Changing a nanobody one residue at a time

The target is a nuclear transport factor 2 family protein from Alphaproteobacteria.

Target sequence: MDKIHLAQFAEATAHNDPDTAFKHVSEHIVLHSPIFDDAFIGKAEVRRVIQAVKSIVDATARTGIAEGDDRVVVFNTITLGGVSAETAELIQVDADGLIDRITVMWRPLRALLEGQGRLAGLLGRDR

Starting nanobody, numbered sequentially rather than by an antibody scheme: QVQLQESGGGLVQPGGSLRLSCAASGTTINTFIMGWYRQAPGKERELVASIFSGGSTGYAESVEGRFTISRDNVKNTLYLQMNSLKPEDTAMYYCRDFFRDSWGQGTQVTVSS

Co-folded model of the target and the binder:
């Protein structure tokens, strides 16, 4: 599987360049939040969510990557509101290599609660 | 401190071949994603080839089938084998560590008859 779109997406998001990043994303992208139950669907909505999360994160340190045929998992530590979290972002691609699914996982619970408190109003979600 | 040093550029005729090298220090090249970018005069830098920690690769459409990215983890060196070179491949070529946000100084490739 050629992963040029994954590489471009990873590079652009690391440098806060969503215009470039979202050239490599499927129109049918789905994002599953670690906090909110219902998925976020479509380029515009997923872009809005990613930008909202970046706005509340004070620091990010990349800690690892795992690779499968049509996917990667990027591991980070983040800080927000004086709380640290470990994160995993499962990024999957379609047959054309475009990103079509992102699943975000965080630990520990106190970090999710801090995130929920900061993000609910920004995203218009309670749960 | 991460340092990346490109070499292997030069002047070559159309249809020719070059192999670029990127020697790394202060980082291990097999960590996340490494890549080769190029920048032609008056243009933005573009990603040409990438290699992930697990060995998967990706190529820009303009070089697919002609360029091959590879690495030697013992020498901590990234390579770009460039075959069937065209005048459009003329550019400064840069090695990049996506994880540590590091760039090399670049090596010039000029394809001209």
């Amino acid at each position: 599987m050629d992963k040029i779109h994954l590489a471009q997406f990873a590079e652009a998001t690391a440098h806060n360049d969503p215009d470039t990043a979202f050239k490599h994303v499927s129109e049918h992208i789905v994002l599953h939040s670690p906090i909110f139950d219902d998925a976020f669907i479509g380029k515009a909505e997923v872009r809005r969510v990613i930008q909202a999360v970046k706005s509340i994160v004070d620091a990010t340190a990349r800690t690892g990557i795992a690779e499968g045929d049509d996917r990667v998992v990027v591991f980070n530590t983040i800080t927000l509101g004086g709380v640290s979290a470990e994160t995993a972002e499962l990024i999957q691609v379609d047959a054309d290599g475009l990103i079509d699914r992102i699943t975000v996982m965080w630990r520990p619970l106190r970090a999710l609660l801090e995130g929920q408190g900061r993000l609910a109003g920004l995203l218009g979600r309670d749960r | 401190q991460v340092q990346l040093q490109e070499s292997g550029g030069g002047l070559v005729q159309p249809g020719g071949s070059l192999r670029l090298s990127c020697a790394a220090s202060g980082t291990t090249i097999n960590t996340f994603i490494m890549g080769w970018y190029r920048q032609a005069p008056g243009k933005e830098r573009e990603l040409v080839a990438s290699i992930f920690s697990g060995g998967s690769t990706g190529y820009a459409e303009s070089v697919e089938g002609r360029f091959t990215i590879s690495r030697d983890n013992v020498k901590n060196t990234l390579y770009l084998q460039m075959n069937s070179l065209k005048p459009e491949d003329t550019a400064m070529y840069y090695c990049r560590d996506f994880f540590r946000d590091s760039w090399g100084q670049g090596t010039q490739v000029t394809v001209s008859s």

All structures and binding outcomes here are computed predictions, not measurements.

Round 1 changes the binder's tyrosine 59 to tryptophan, in CDR2, and predicted binding is reduced. Both residues hydrogen-bond through the backbone to target Asp2, and the larger ring also rests against it. Binder Glu64 no longer sits near that like charge either, so the contacts do not explain the loss. The starting design remains the baseline.

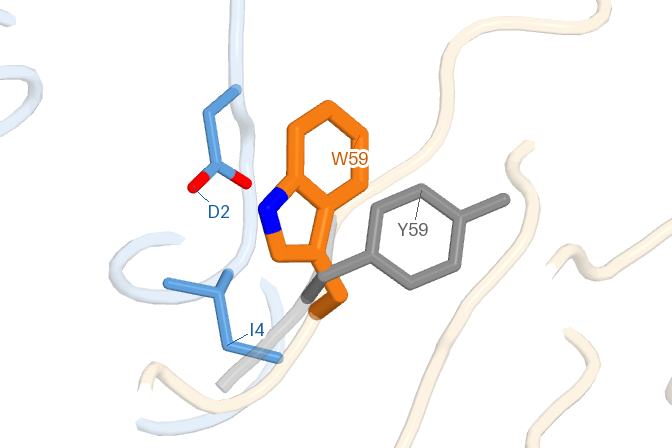
Tyrosine 59 (gray) to tryptophan (orange), with target Asp2 and Ile4 in blue. Each close-up shows one of several predicted models, with close polar atoms joined by dashes; some don't hold up in repeat predictions, and the text doesn't count them.

Round 2 changes phenylalanine 98 to proline, in CDR3, and the design is predicted to bind far worse. The original ring lies against target Ala7 and Glu11, whereas the variant cannot be placed reliably. Proline removes that ring and constrains the backbone, and either could be responsible.

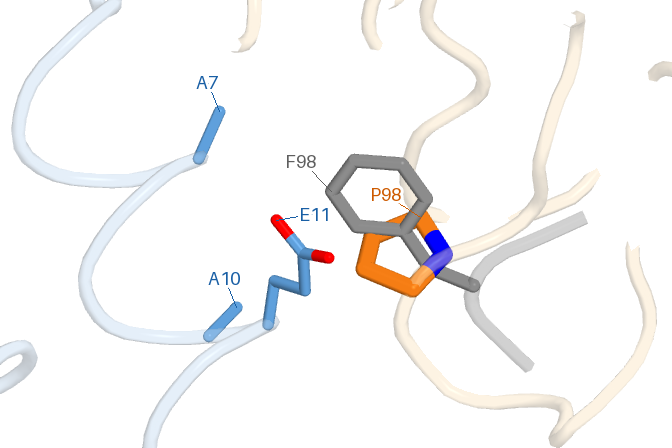
Phenylalanine 98 to proline, with target Ala7, Ala10 and Glu11.

In round 3, serine 50 to tryptophan in CDR2 is expected to make a much weaker binder. Serine only grazes target Lys3, Ile4 and Ala7, and with tryptophan no convincing complex emerges. The space there is probably too small for a double ring.

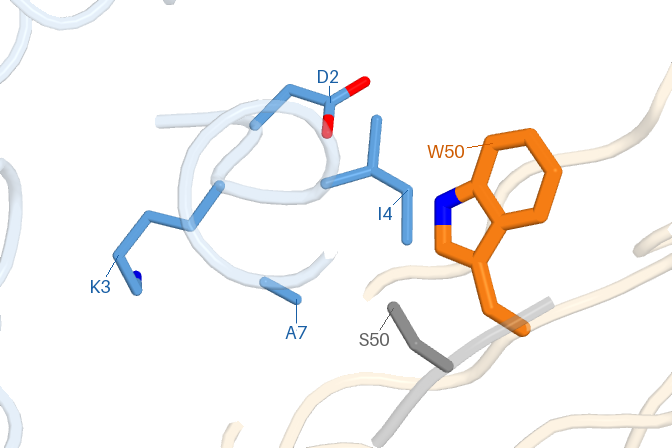
Serine 50 to tryptophan, with target Asp2, Lys3, Ile4 and Ala7.

Round 4 takes isoleucine 33 to tryptophan, in CDR1, and predicted binding is greatly reduced. Isoleucine brushes Ala7 and Ala10 on the target helix, while the variant's position is uncertain. Light contact, it seems, need not mean room to grow.

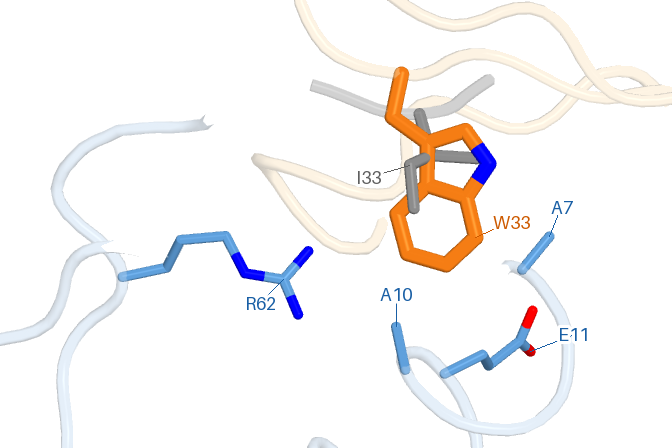
Isoleucine 33 to tryptophan, with target Ala7, Ala10, Glu11 and Arg62.

With phenylalanine 52 to asparagine in round 5, the nanobody is predicted to bind much worse. This CDR2 ring nestles among target Lys3, Leu6, Ala7, Glu67 and Val72, spanning helix and strands. Asparagine yields no dependable arrangement, plausibly because a small polar amide cannot cover so much nonpolar surface.

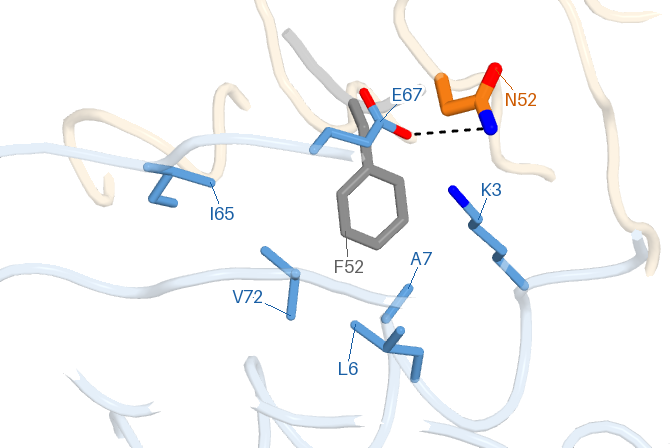
Phenylalanine 52 to asparagine, with target Lys3, Leu6, Ala7, Glu67 and Val72.

Round 6 changes serine 50 to alanine, and predicted binding is improved. Serine's faint contacts with target Lys3, Ile4 and Ala7 narrow to Ala7 alone, so no new interaction explains the gain. Perhaps removing a hydroxyl with no bonding partner makes the site easier to bury. Ala50 joins the baseline.

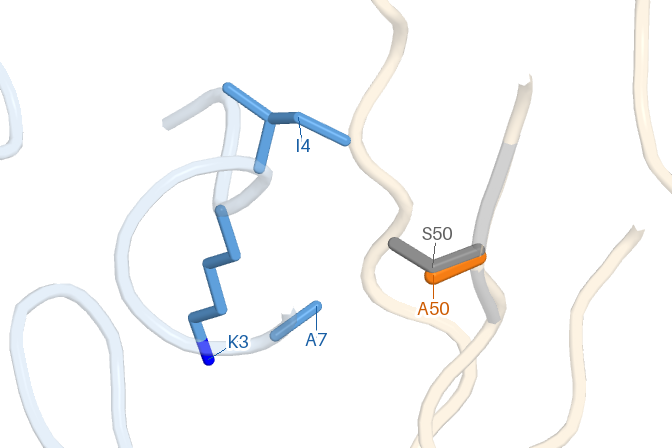
Serine 50 to alanine, with target Lys3, Ile4 and Ala7.

In round 7, phenylalanine 52 to leucine sharply reduces predicted binding. Leucine still meets target Lys3 and Glu67 but loses Leu6, Ala7 and Val72, and binder Phe32 leaves target Gly64. Being hydrophobic appears insufficient without the ring's reach and shape.

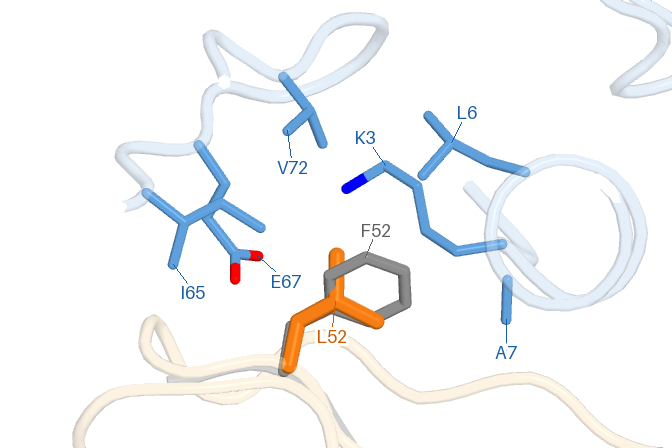
Phenylalanine 52 to leucine, with target Lys3, Leu6, Ala7, Glu67 and Val72.

Round 8 changes phenylalanine 98 to tyrosine, leaving predicted binding essentially unchanged. The ring trades target Ala7 and Glu11 for Ala10, Ala14 and Arg62. Binder Leu47, Arg96 and Phe99 pick up contacts, while Phe32 loses target Arg62 and Gly64. These shifts may cancel out, and the baseline keeps Phe98.

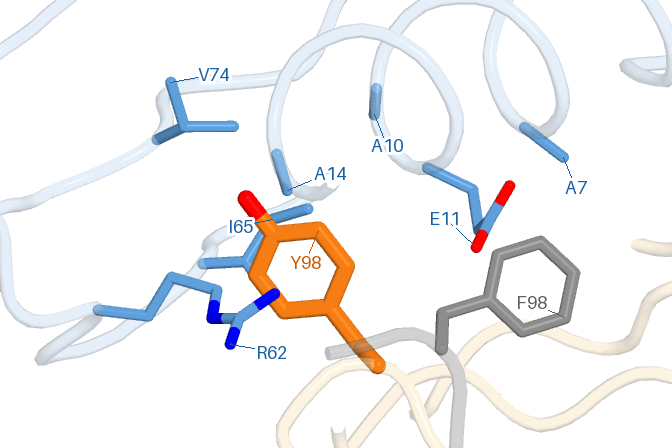
Phenylalanine 98 to tyrosine, with target Ala7, Ala10, Glu11, Ala14 and Arg62.

Round 9 changes glycine 58 to phenylalanine, in CDR2, and the result is expected to be a far weaker binder. Glycine skims target Asp2, Lys3 and Ile4, but the variant has no trustworthy placement. Neighbouring binder residues Thr57 and Tyr59 bond to this stretch through their backbones, a close approach that a ring may obstruct.

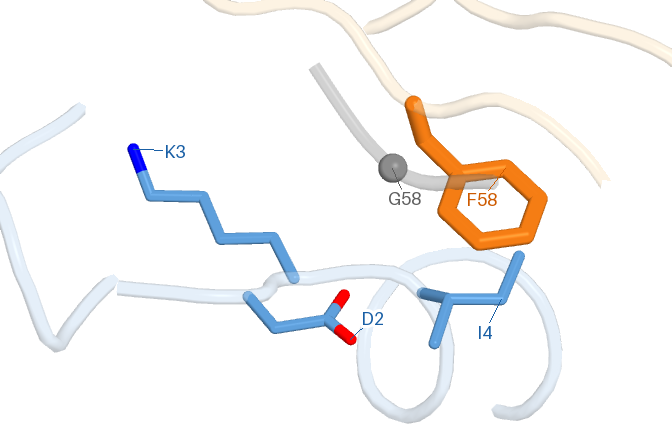
Glycine 58 to phenylalanine, with target Asp2, Lys3 and Ile4.

With aspartate 97 to glutamate in round 10, the design is predicted to bind better. Neither residue touches the target consistently, but the backbone of binder Phe99 gains a hydrogen bond to target Glu11. The longer side chain, with the same charge, may act indirectly by reshaping CDR3. Glu97 is carried forward.

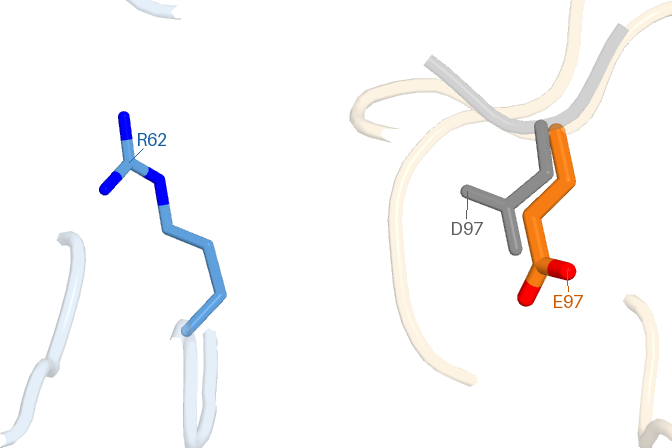
Aspartate 97 to glutamate, with target Arg62.

Round 11 tries phenylalanine 98 to tyrosine on the new baseline, and predicted binding is greatly reduced. Either ring sits against target Ala7 and Glu11. Binder Phe99 loses its backbone bond to Glu11, while binder Asp101 gains a hydrogen bond to target His15. That exchange hardly explains so large a drop, but the contrast with round 8 suggests that a loop carrying Glu97 accommodates the extra hydroxyl less easily.

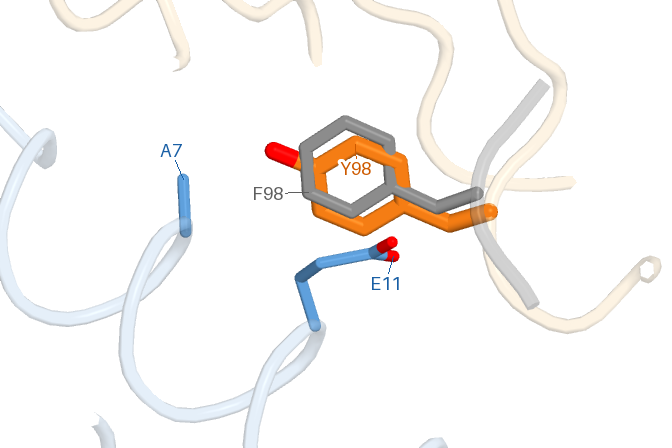
Phenylalanine 98 to tyrosine, with target Ala7 and Glu11.

In round 12, arginine 96 to glutamine in CDR3 is expected to give a weaker binder. Arginine forms a salt bridge with target Glu11 and a hydrogen bond to His15, whereas the shorter, neutral glutamine finds no lasting partner. Binder Tyr37 comes against Glu11, but Phe99 loses its backbone bond there. The missing charge pair is a likely cause.

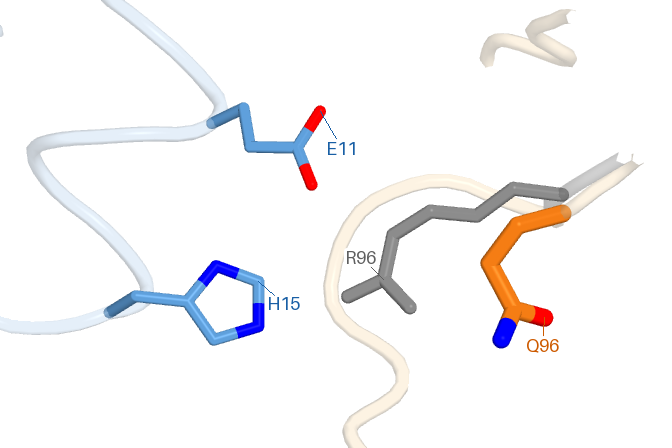
Arginine 96 to glutamine, with target Glu11 and His15.

Round 13 takes phenylalanine 99 to glutamate, in CDR3, and predicted binding improves. Phenylalanine contacts target Ala10, Ala14 and Arg62 and bonds through its backbone to Glu11. Glutamate exchanges all this for a salt bridge with Arg62, which suggests that an opposite charge suits this spot better than a ring. Elsewhere, binder Tyr37 meets target Glu11, binder Ser56 and Asp101 gain hydrogen bonds to target Glu67 and His15 respectively, and binder Arg96 releases His15. Glu99 enters the baseline.

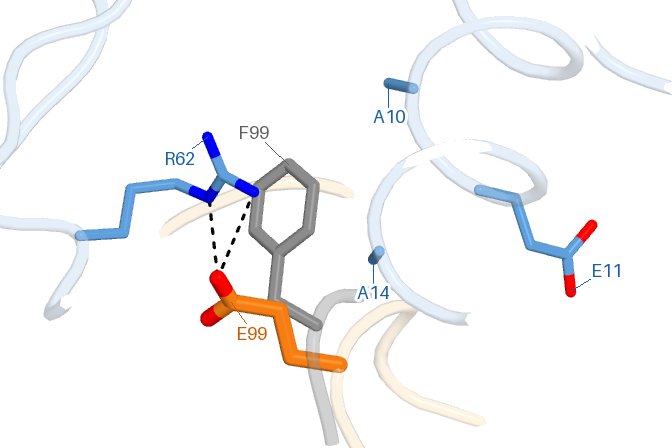
Phenylalanine 99 to glutamate, with target Ala10, Glu11, Ala14 and Arg62.

Round 14 changes glycine 54 to tyrosine, in CDR2, and the design is predicted to bind worse. The backbone bond to target Glu67 survives, the ring adds contact with Ala66 and Glu67, and binder Ser53 and Arg96 gain hydrogen bonds. The contacts do not account for the loss; possibly the loop favors a bend that glycine adopts more easily.

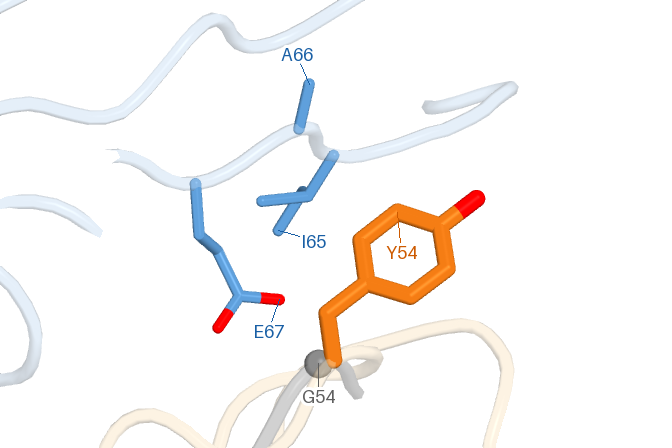
Glycine 54 to tyrosine, with target Ile65, Ala66 and Glu67.

In round 15, phenylalanine 98 to lysine greatly reduces predicted binding. Phenylalanine leans on target Ala7 and Glu11 and now bonds through its backbone to His15, while lysine leaves the complex poorly defined. Even near an acidic residue, a flexible positive side chain seems a poor substitute for the ring.

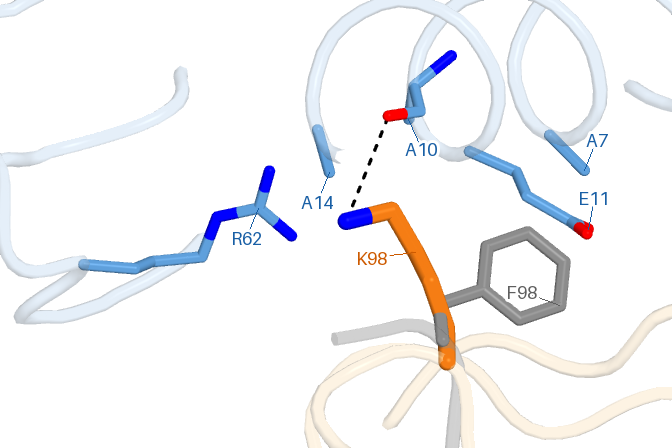
Phenylalanine 98 to lysine, with target Ala7, Ala10, Glu11, Ala14 and Arg62.

After tyrosine 59 to glycine in round 16, predicted binding is about the same. The backbone bond to target Asp2 persists, and binder Glu64 is no longer close to that negative charge. The backbone seems to do the work here, although round 1 shows that not every side chain is harmless. Tyr59 stays.

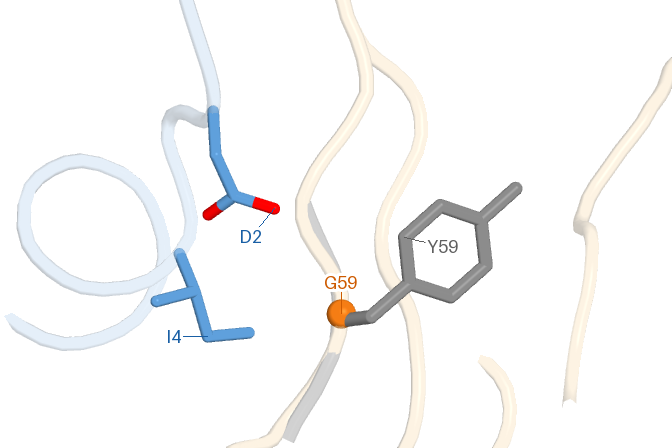
Tyrosine 59 to glycine, with target Asp2 and Ile4.

Round 17 changes serine 56 to threonine, in CDR2, and a much weaker binder is expected. Threonine keeps the side-chain and backbone bonds to target Glu67 and still touches Lys3, but loses serine's hydrogen bond to that lysine. The added methyl may stop the hydroxyl from serving both partners.

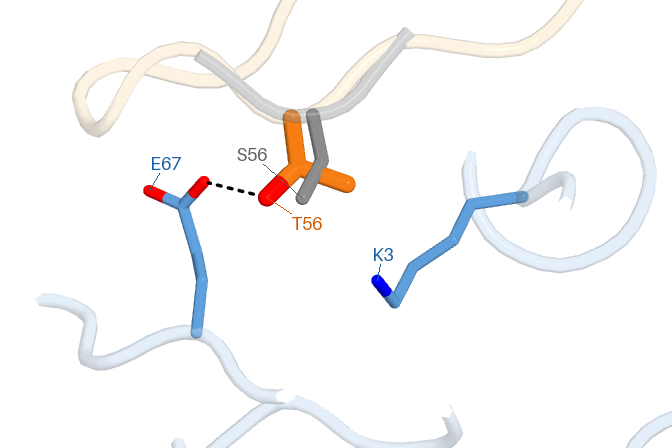
Serine 56 to threonine, with target Lys3 and Glu67.

With phenylalanine 52 to methionine in round 18, the design is predicted to bind far worse. Methionine retains target Lys3, Leu6 and Glu67 but misses Ala7 and Val72, and new hydrogen bonds from binder Ser53 and Arg96 do not compensate. A flexible chain apparently fills this site less well than a flat ring.

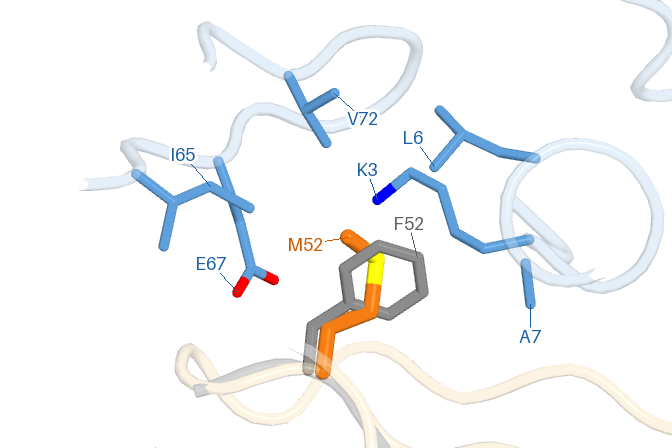
Phenylalanine 52 to methionine, with target Lys3, Leu6, Ala7, Glu67 and Val72.

The best design combines serine 50 to alanine, aspartate 97 to glutamate and phenylalanine 99 to glutamate. It is predicted to bind far better than the start, and its interface is modelled with confidence.

Final sequence: QVQLQESGGGLVQPGGSLRLSCAASGTTINTFIMGWYRQAPGKERELVAAIFSGGSTGYAESVEGRFTISRDNVKNTLYLQMNSLKPEDTAMYYCREFERDSWGQGTQVTVSS

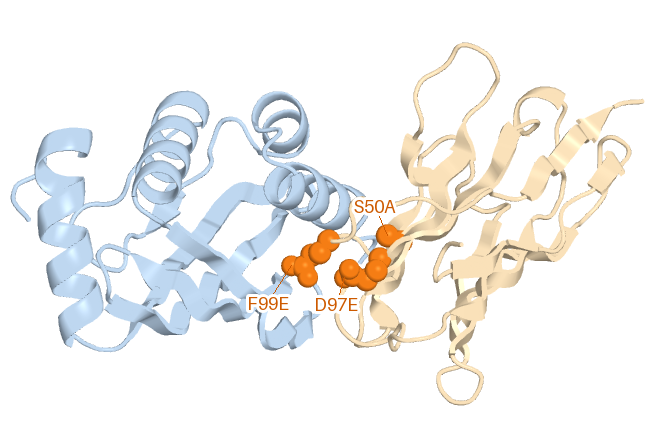
The final complex, with the target pale blue, the binder pale orange and the changed side chains as orange spheres.

Against this target, the predictions favor phenylalanine at binder position 52, reaching target Leu6, Ala7 and Val72, and at 98, lying against target Ala7 and Glu11. They favor complementary charges nearby, with binder Arg96 facing target Glu11 and binder Glu99 facing target Arg62. Glutamate is preferred to aspartate at 97, apparently for its effect on the loop. Much of CDR2 does best with small residues: alanine at 50, glycine at 54 and 58, and serine at 56 to link target Lys3 and Glu67, alongside backbone bonds from 57 and 59.

The predictions discourage large rings at binder positions 33, 50, 54 and 58, tryptophan at 59, and removal of the charge at 96. Even close substitutes can be costly, including leucine or methionine at 52, threonine at 56 and, once Glu97 is present, tyrosine at 98.